User: What surface of the DUF3757 domain-containing protein from Rouxiella aceris does this antibody Fv cover?

Target: MNKTTSFILLTVLLSPAVWAASCPSVTSVQKGCDEGDCKKISFEDENGKWAGSQSGLISRDINHFLQATRVKMYGGEGINCTYKTQGDGRVNISFLGKEDKLYSFKLSDKWLDQQDDIAICTATSHTHCSFEPKIAE

Starting Fv: VH: QVKLVESGGGVVQPGRSLRLSCEASGFTFSDSHMHWVRQAPGKGLEWVAVIYPDGNNIYYADSVKGRFTISRDNSKNTVFMQMDSLRAEDTAVYYCHRDTPTRLKLTSYWGQGTLVTVSS VL: DIQMTQSPSTLSASVGDRVTITCRASQFIMDMVAWYQQKPGKAPKLLIYKADSLESGVPSRFSGSGSETHFTLTISSLQPDDVATYYCQEYFSNRPTFGQGTKVEIK

Folding the sequences together gives this model.
Amino acid sequence: MNKTTSFILLTVLLSPAVWAASCPSVTSVQKGCDEGDCKKISFEDENGKWAGSQSGLISRDINHFLQATRVKMYGGEGINCTYKTQGDGRVNISFLGKEDKLYSFKLSDKWLDQQDDIAICTATSHTHCSFEPKIAE
Amino acid sequence: QVKLVESGGGVVQPGRSLRLSCEASGFTFSDSHMHWVRQAPGKGLEWVAVIYPDGNNIYYADSVKGRFTISRDNSKNTVFMQMDSLRAEDTAVYYCHRDTPTRLKLTSYWGQGTLVTVSS
Amino acid sequence: DIQMTQSPSTLSASVGDRVTITCRASQFIMDMVAWYQQKPGKAPKLLIYKADSLESGVPSRFSGSGSETHFTLTISSLQPDDVATYYCQEYFSNRPTFGQGTKVEIK
């Protein structure tokens, strides 16, 4: 009358964390406006610090994301995110990261290579232009 | 304290060669970008060359490309510049310059300079 | 290569005057501009980095501003110790270029 009971050990499968960053939402950029006319912008999100400024017509109303740009620069690479404001106004926000280091970037296949080691990603959604930051060596 | 000491300057005739050295101390040399910057008498600063910490990324000003060679020996904390086919317009004080840029900061240190005079 | 056009070439002002030096980049360089002071017979000394960040030990009368392509160095109240030549430098590219320099004199 004694049946051997098999214990099935349930192992929790831990997936490796997949890290992907993208340009900030309009809401995050808006919250980063300085107290004055929003000519300067700075903030931090889950990917790290961001900072930038407006050009053209200065407005506190940031409308929508336009494009992301990866550029080759001294000691590493830069990511710049461009947003439309009002009229000819633009916001340009640069990735600063979690650490005060220089970065390089692994780009998703949504990015298009251009001349002079520039890559561009144009999309209606800021999350479409994803990238993975790496500390430059 | 950070110290950069250049040597190897002197007077030479056009077409001849010189080798400059810059010995560094007071910082982690193997983490530093090292530059040469020159200044002709009475003129402004002119960037000449950079070598990255790993020695594999090297860039030159067009005015010296093909004639000058920057190199480094991390075991000796020393950066070099071999200057070949010297011309009168290469006459300048040559500064060794160290920087360590990040996105938020720039560290910058200069040597005292060494004078190179190219004349007939 | 990036061209850094610095103006004026020479500036003469009185002690206490506000002095402004400008530097224009031929392309977008973010905020990657440094300003240096050089006195005769000496190596350059860093004053400002990242366009507007004051280097440690530099007097607070020095300030920087600008972004993208247009940058300024300001001395709010010129002192005799500020007689020197001033240079901007872009450090955005791997071939960092200096401006032509501005010689500042006391009248």

Advisor: It covers several strands and their adjoining loops. Residues of both antibody chains surround target Y74, CDR-H3 meets L96 and D100, and the light chain reaches V71, M73, K40 and S53. Antibody residues carry H: or L: and are numbered sequentially along each chain; unprefixed residues are the target's. All structures and binding effects here are computed, not measured.

User: What does L:N94Q do?

Advisor: Predicted affinity rises, and this mutant becomes the baseline. The CDR-L3 asparagine packs against Y74, whereas the longer glutamine only brushes K72, M73 and Y74. L:P96 now meets Y74, so the benefit may come from repacking around that ring.

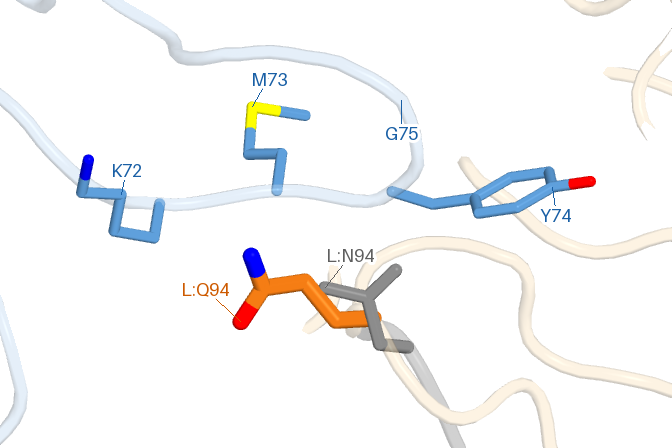
L:N94Q beside target K72, M73, Y74 and G75, with the old side chain gray, the new one orange and the target blue. In every panel, a dashed line is a polar contact in that particular model; only those that persist from model to model count as bonds in the text.

User: What about H:H35M+H:T102H+H:L104K?

Advisor: This mutant is predicted to bind far more weakly, so the baseline stays. Originally, H:H35 hydrogen-bonds to Y74, H:T102 hydrogen-bonds to D100, and H:L104 rests against L96 and D100. The mutant has no reliable pose. Disturbing both patches may be too much, but no single mutation can be blamed.

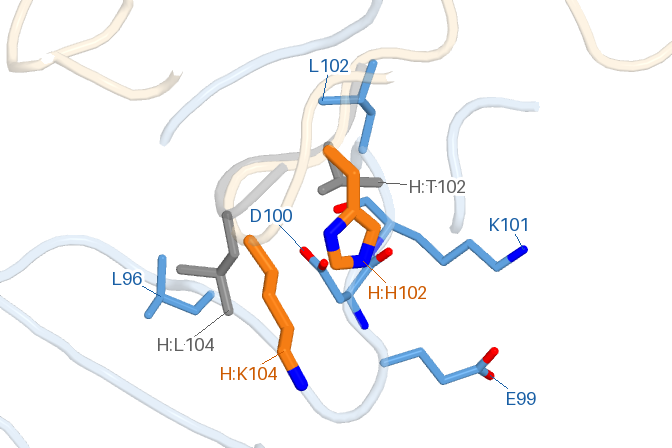
H:T102H+H:L104K, overlaid on the baseline pose, near target L96, D100 and K101.

User: And H:H33F+H:H35Y+L:M30V?

Advisor: Predicted affinity falls sharply, and the mutations are dropped. The two histidines sit against Y74, while L:M30 contacts M73. Larger rings could crowd Y74 and valine shortens the reach toward M73, but without a trustworthy pose these remain guesses.

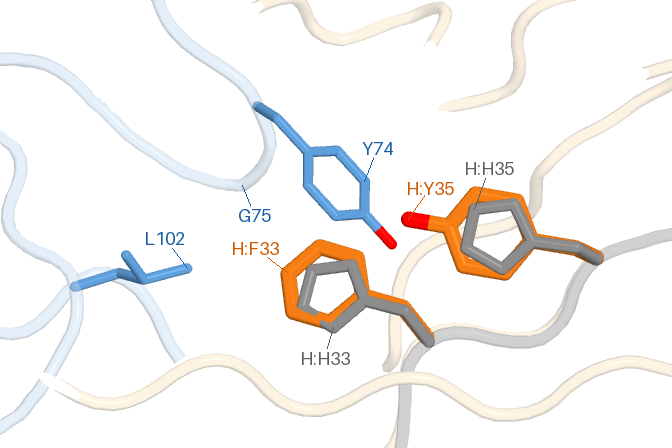
H:H33F+H:H35Y, overlaid on the baseline pose, near target Y74, G75 and L102.

User: How does L:S93M fare?

Advisor: It is predicted to bind much more weakly and is not kept. The CDR-L3 serine only grazes M73 and Y74; methionine does the same and also brushes D117. These contacts do not explain so large a loss.

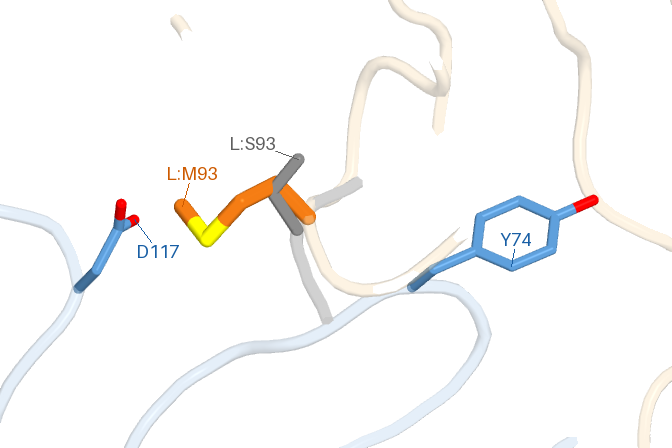
L:S93M near target Y74 and D117.

User: What happens with L:P96L?

Advisor: The mutant is predicted to bind more tightly and becomes the baseline. Like proline, leucine packs against Y74. Hydrogen bonds appear from H:H33 to Y74, the H:R103 backbone to D100, and L:E68 to S53. A larger, more flexible hydrophobic residue in CDR-L3 may let the interface settle better.

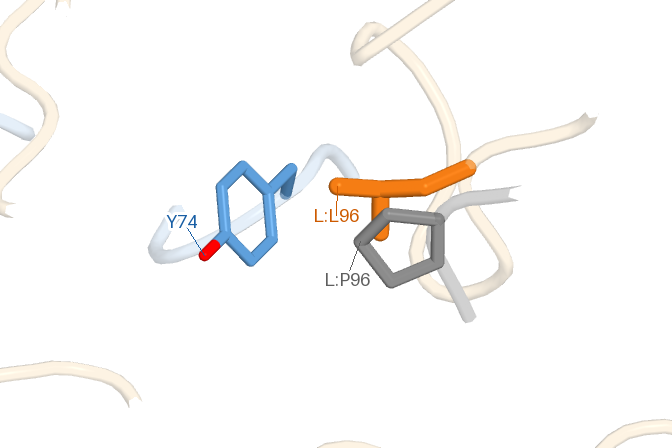
L:P96L beside target Y74.

User: What does H:L104I+L:Q94Y do?

Advisor: Predicted affinity falls steeply, leaving the baseline unchanged. H:L104 lies against L96 and D100, its backbone bonding to D100, while L:Q94 skims K72 through Y74. No dependable pose emerges for the mutant. Isoleucine's branch near the backbone or tyrosine's bulk could be responsible.

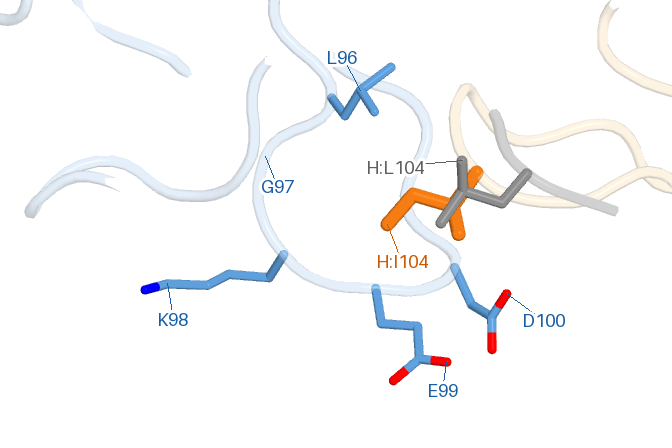
H:L104I near target L96, G97, K98, E99 and D100.

User: What about H:R103T?

Advisor: It is predicted to bind far more weakly, so arginine stays. Arginine contacts L96 and bonds to D100 through its backbone. Threonine instead hydrogen-bonds to the backbones of L96 and K101 and packs against L96 and Y103. Elsewhere, H:H33 and L:E68 lose their hydrogen bonds and L:Y91 leaves Y74, which may outweigh the local gains.

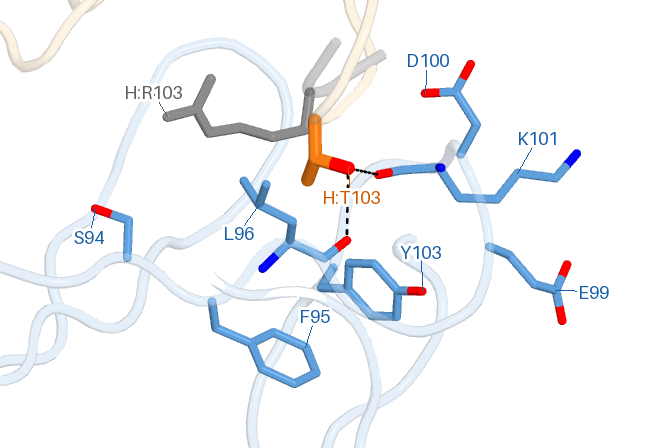
H:R103T among target L96, D100, K101 and Y103.

User: And H:P101L+L:M32K?

Advisor: Predicted affinity rises, making this the baseline. In CDR-H3, leucine keeps proline's contact with Y74 and adds L102, while the CDR-L1 lysine touches M73 more lightly than methionine does. H:R103 gains a hydrogen bond to the L96 backbone, though H:H33 and L:E68 lose theirs. Extra hydrophobic packing is a plausible cause, but neither mutation is tested alone.

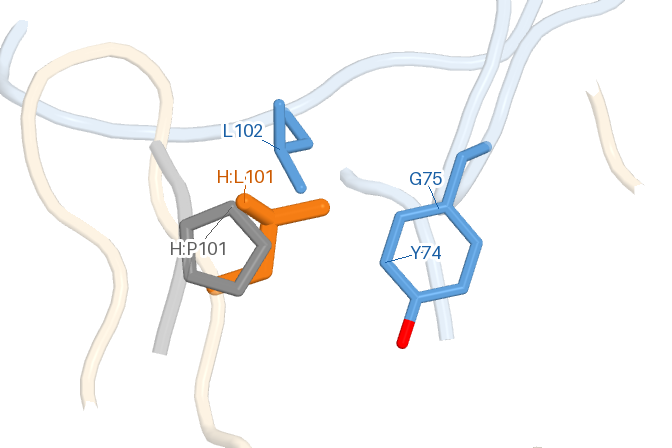
H:P101L beside target Y74, G75 and L102.

User: How does H:R103L+H:L104H+L:Y91N fare?

Advisor: Much weaker binding is predicted, and the baseline holds. The original CDR-H3 pair grips L96 and D100, and L:Y91 lies against Y74. Leucine cannot make side-chain hydrogen bonds and asparagine offers no ring, but the mutant's pose is too uncertain to show what matters.

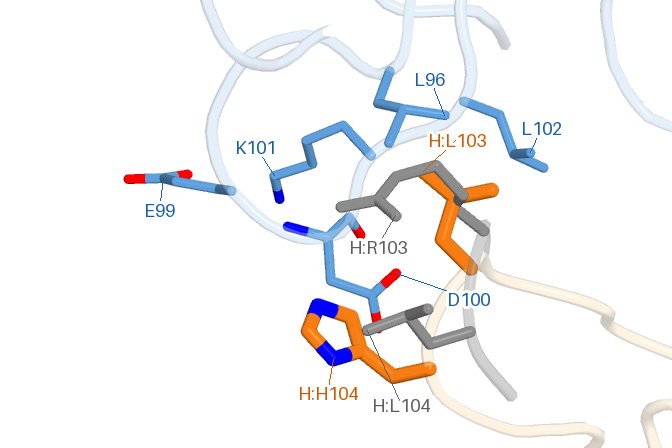
H:R103L+H:L104H, overlaid on the baseline pose, near target L96, D100 and K101.

User: What does H:R103T do on this baseline?

Advisor: Predicted affinity falls, though less severely than before, and the mutation is dropped. Threonine again trades the D100 bond for bonds to K101 and packing against Y103, while still holding L96. H:T102 gains K101, H:L104 gains L96, and L:D52 forms a salt bridge with K40. The added contacts leave the decline unexplained.

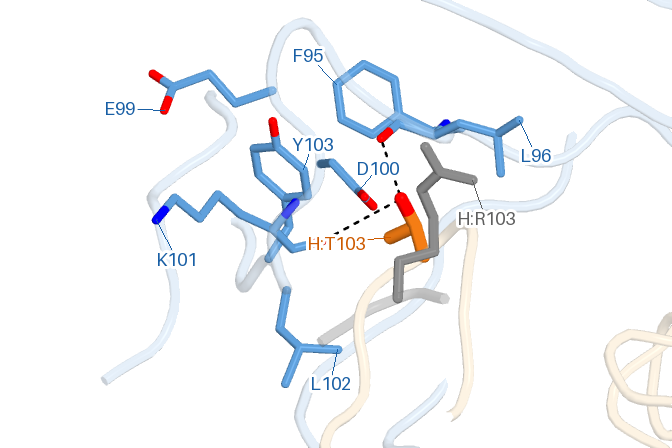
H:R103T among target F95, L96, K101 and Y103.

User: What about H:Y52F?

Advisor: This mutant is predicted to bind far more weakly and is set aside. The CDR-H2 tyrosine packs against Y74, G75 and E137 and hydrogen-bonds to the G75 backbone. Phenylalanine, lacking the hydroxyl, keeps only the Y74 and G75 packing. The lost bond may matter in this setting, even though L:Q94 gains one to the M73 backbone.

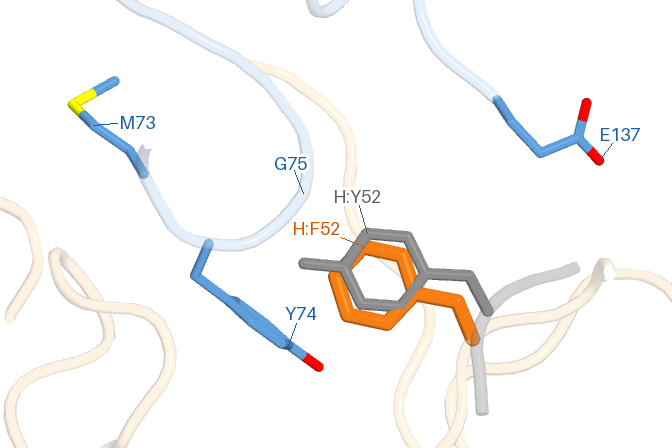
H:Y52F near target M73, Y74, G75 and E137.

User: And H:R103S?

Advisor: Predicted affinity falls, so the baseline keeps arginine. Serine preserves the L96 contacts, hydrogen-bonds to D100 and adds bonds to the K101 backbone. As with threonine, a small hydroxyl side chain finds partners here without improving the prediction by itself.

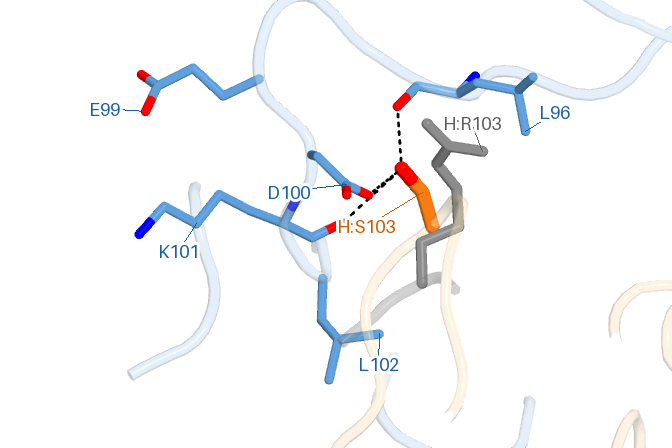
H:R103S among target L96, D100 and K101.

User: What happens with H:R103T+H:L104M+L:D52Y?

Advisor: The mutant is predicted to bind more tightly and becomes the baseline. The pose shifts. Threonine makes its familiar contacts with L96, K101 and Y103. Methionine gives up leucine's backbone bond to D100 but spreads across K49, L96, E99 and D100. In CDR-L2, where aspartate has no stable contact, tyrosine lies over K40, A51, G52 and S53 and hydrogen-bonds to the A51 and G52 backbones. L:M30 reaches N80 and L:D31 bonds to S94, while H:L101 leaves L102.

Since H:R103T alone lowers predicted affinity, the gain appears to need one or both companions, perhaps through their broader coverage of the strands.

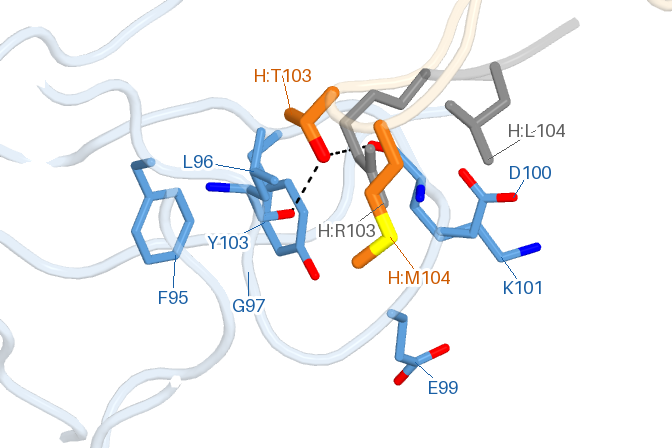
H:R103T+H:L104M among target L96, E99, D100, K101 and Y103.

User: What about H:Y52W+L:K32Q+L:Y91K?

Advisor: Predicted affinity is essentially unchanged, and the baseline stays. Tryptophan loses tyrosine's hold on Y74 and G75, glutamine keeps the M73 contact, and L:K91 only grazes Y74 and G75, where tyrosine packs against Y74. New packing of H:L101 on G75 and L:M30 on M73 may compensate, though H:M104, L:K50 and L:Y52 each lose a contact. The G75 hydrogen bond thus seems dispensable in this combination.

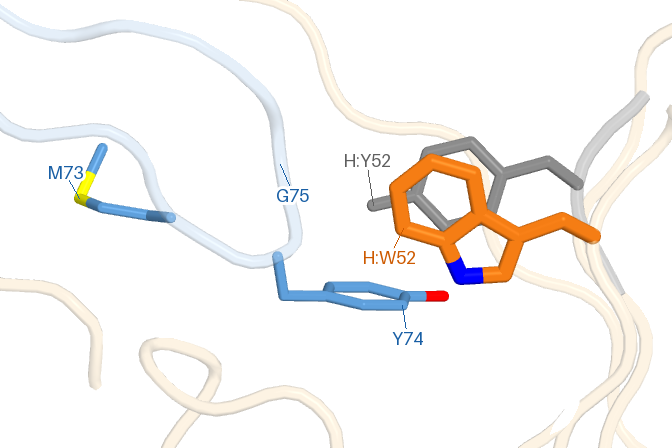
H:Y52W near target M73, Y74 and G75.

User: Which design is best overall?

Advisor: The one carrying H:P101L+H:R103T+H:L104M+L:M32K+L:D52Y+L:N94Q+L:P96L. It is predicted to bind far more tightly than the start, with a confidently modelled interface.

Final Fv: VH: QVKLVESGGGVVQPGRSLRLSCEASGFTFSDSHMHWVRQAPGKGLEWVAVIYPDGNNIYYADSVKGRFTISRDNSKNTVFMQMDSLRAEDTAVYYCHRDTLTTMKLTSYWGQGTLVTVSS VL: DIQMTQSPSTLSASVGDRVTITCRASQFIMDKVAWYQQKPGKAPKLLIYKAYSLESGVPSRFSGSGSETHFTLTISSLQPDDVATYYCQEYFSQRLTFGQGTKVEIK

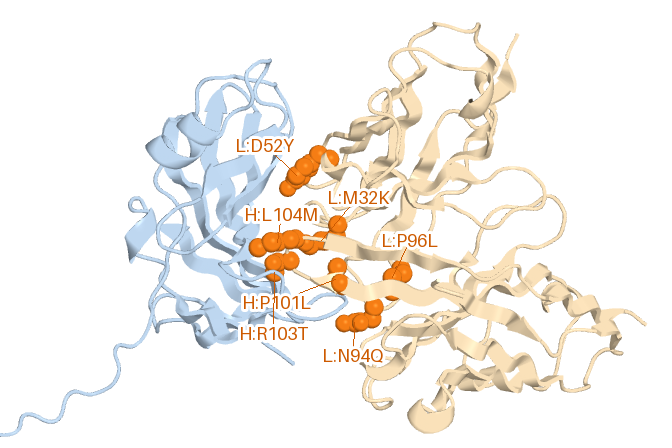
The final complex, with the target pale blue, the antibody pale orange and the mutated side chains as orange spheres.

User: What does this target want from a binder?

Advisor: The predictions favor enclosing Y74, with hydrogen bonds from H:H35 and H:D99, rings at H:H33, H:Y52, L:Y91 and L:F92, and leucines at H:L101 and L:L96. Nearby, L:Q94 offers an amide to the M73 backbone.

Along L96 through Y103, they favor the hydrogen-bonding H:T102 and H:T103 together with the long, flexible H:M104. On the strands, that arrangement comes with the aromatic L:Y52 over A51 and G52 and polar contacts from L:D31, L:S67 and L:E68, the last pairing with R90.

They disfavor H:Y52F, L:S93M, and shortening H:R103 on its own. Combinations that replace H:H35, or put lysine, histidine or isoleucine in place of H:L104, also fare poorly, although the individual culprits remain unknown.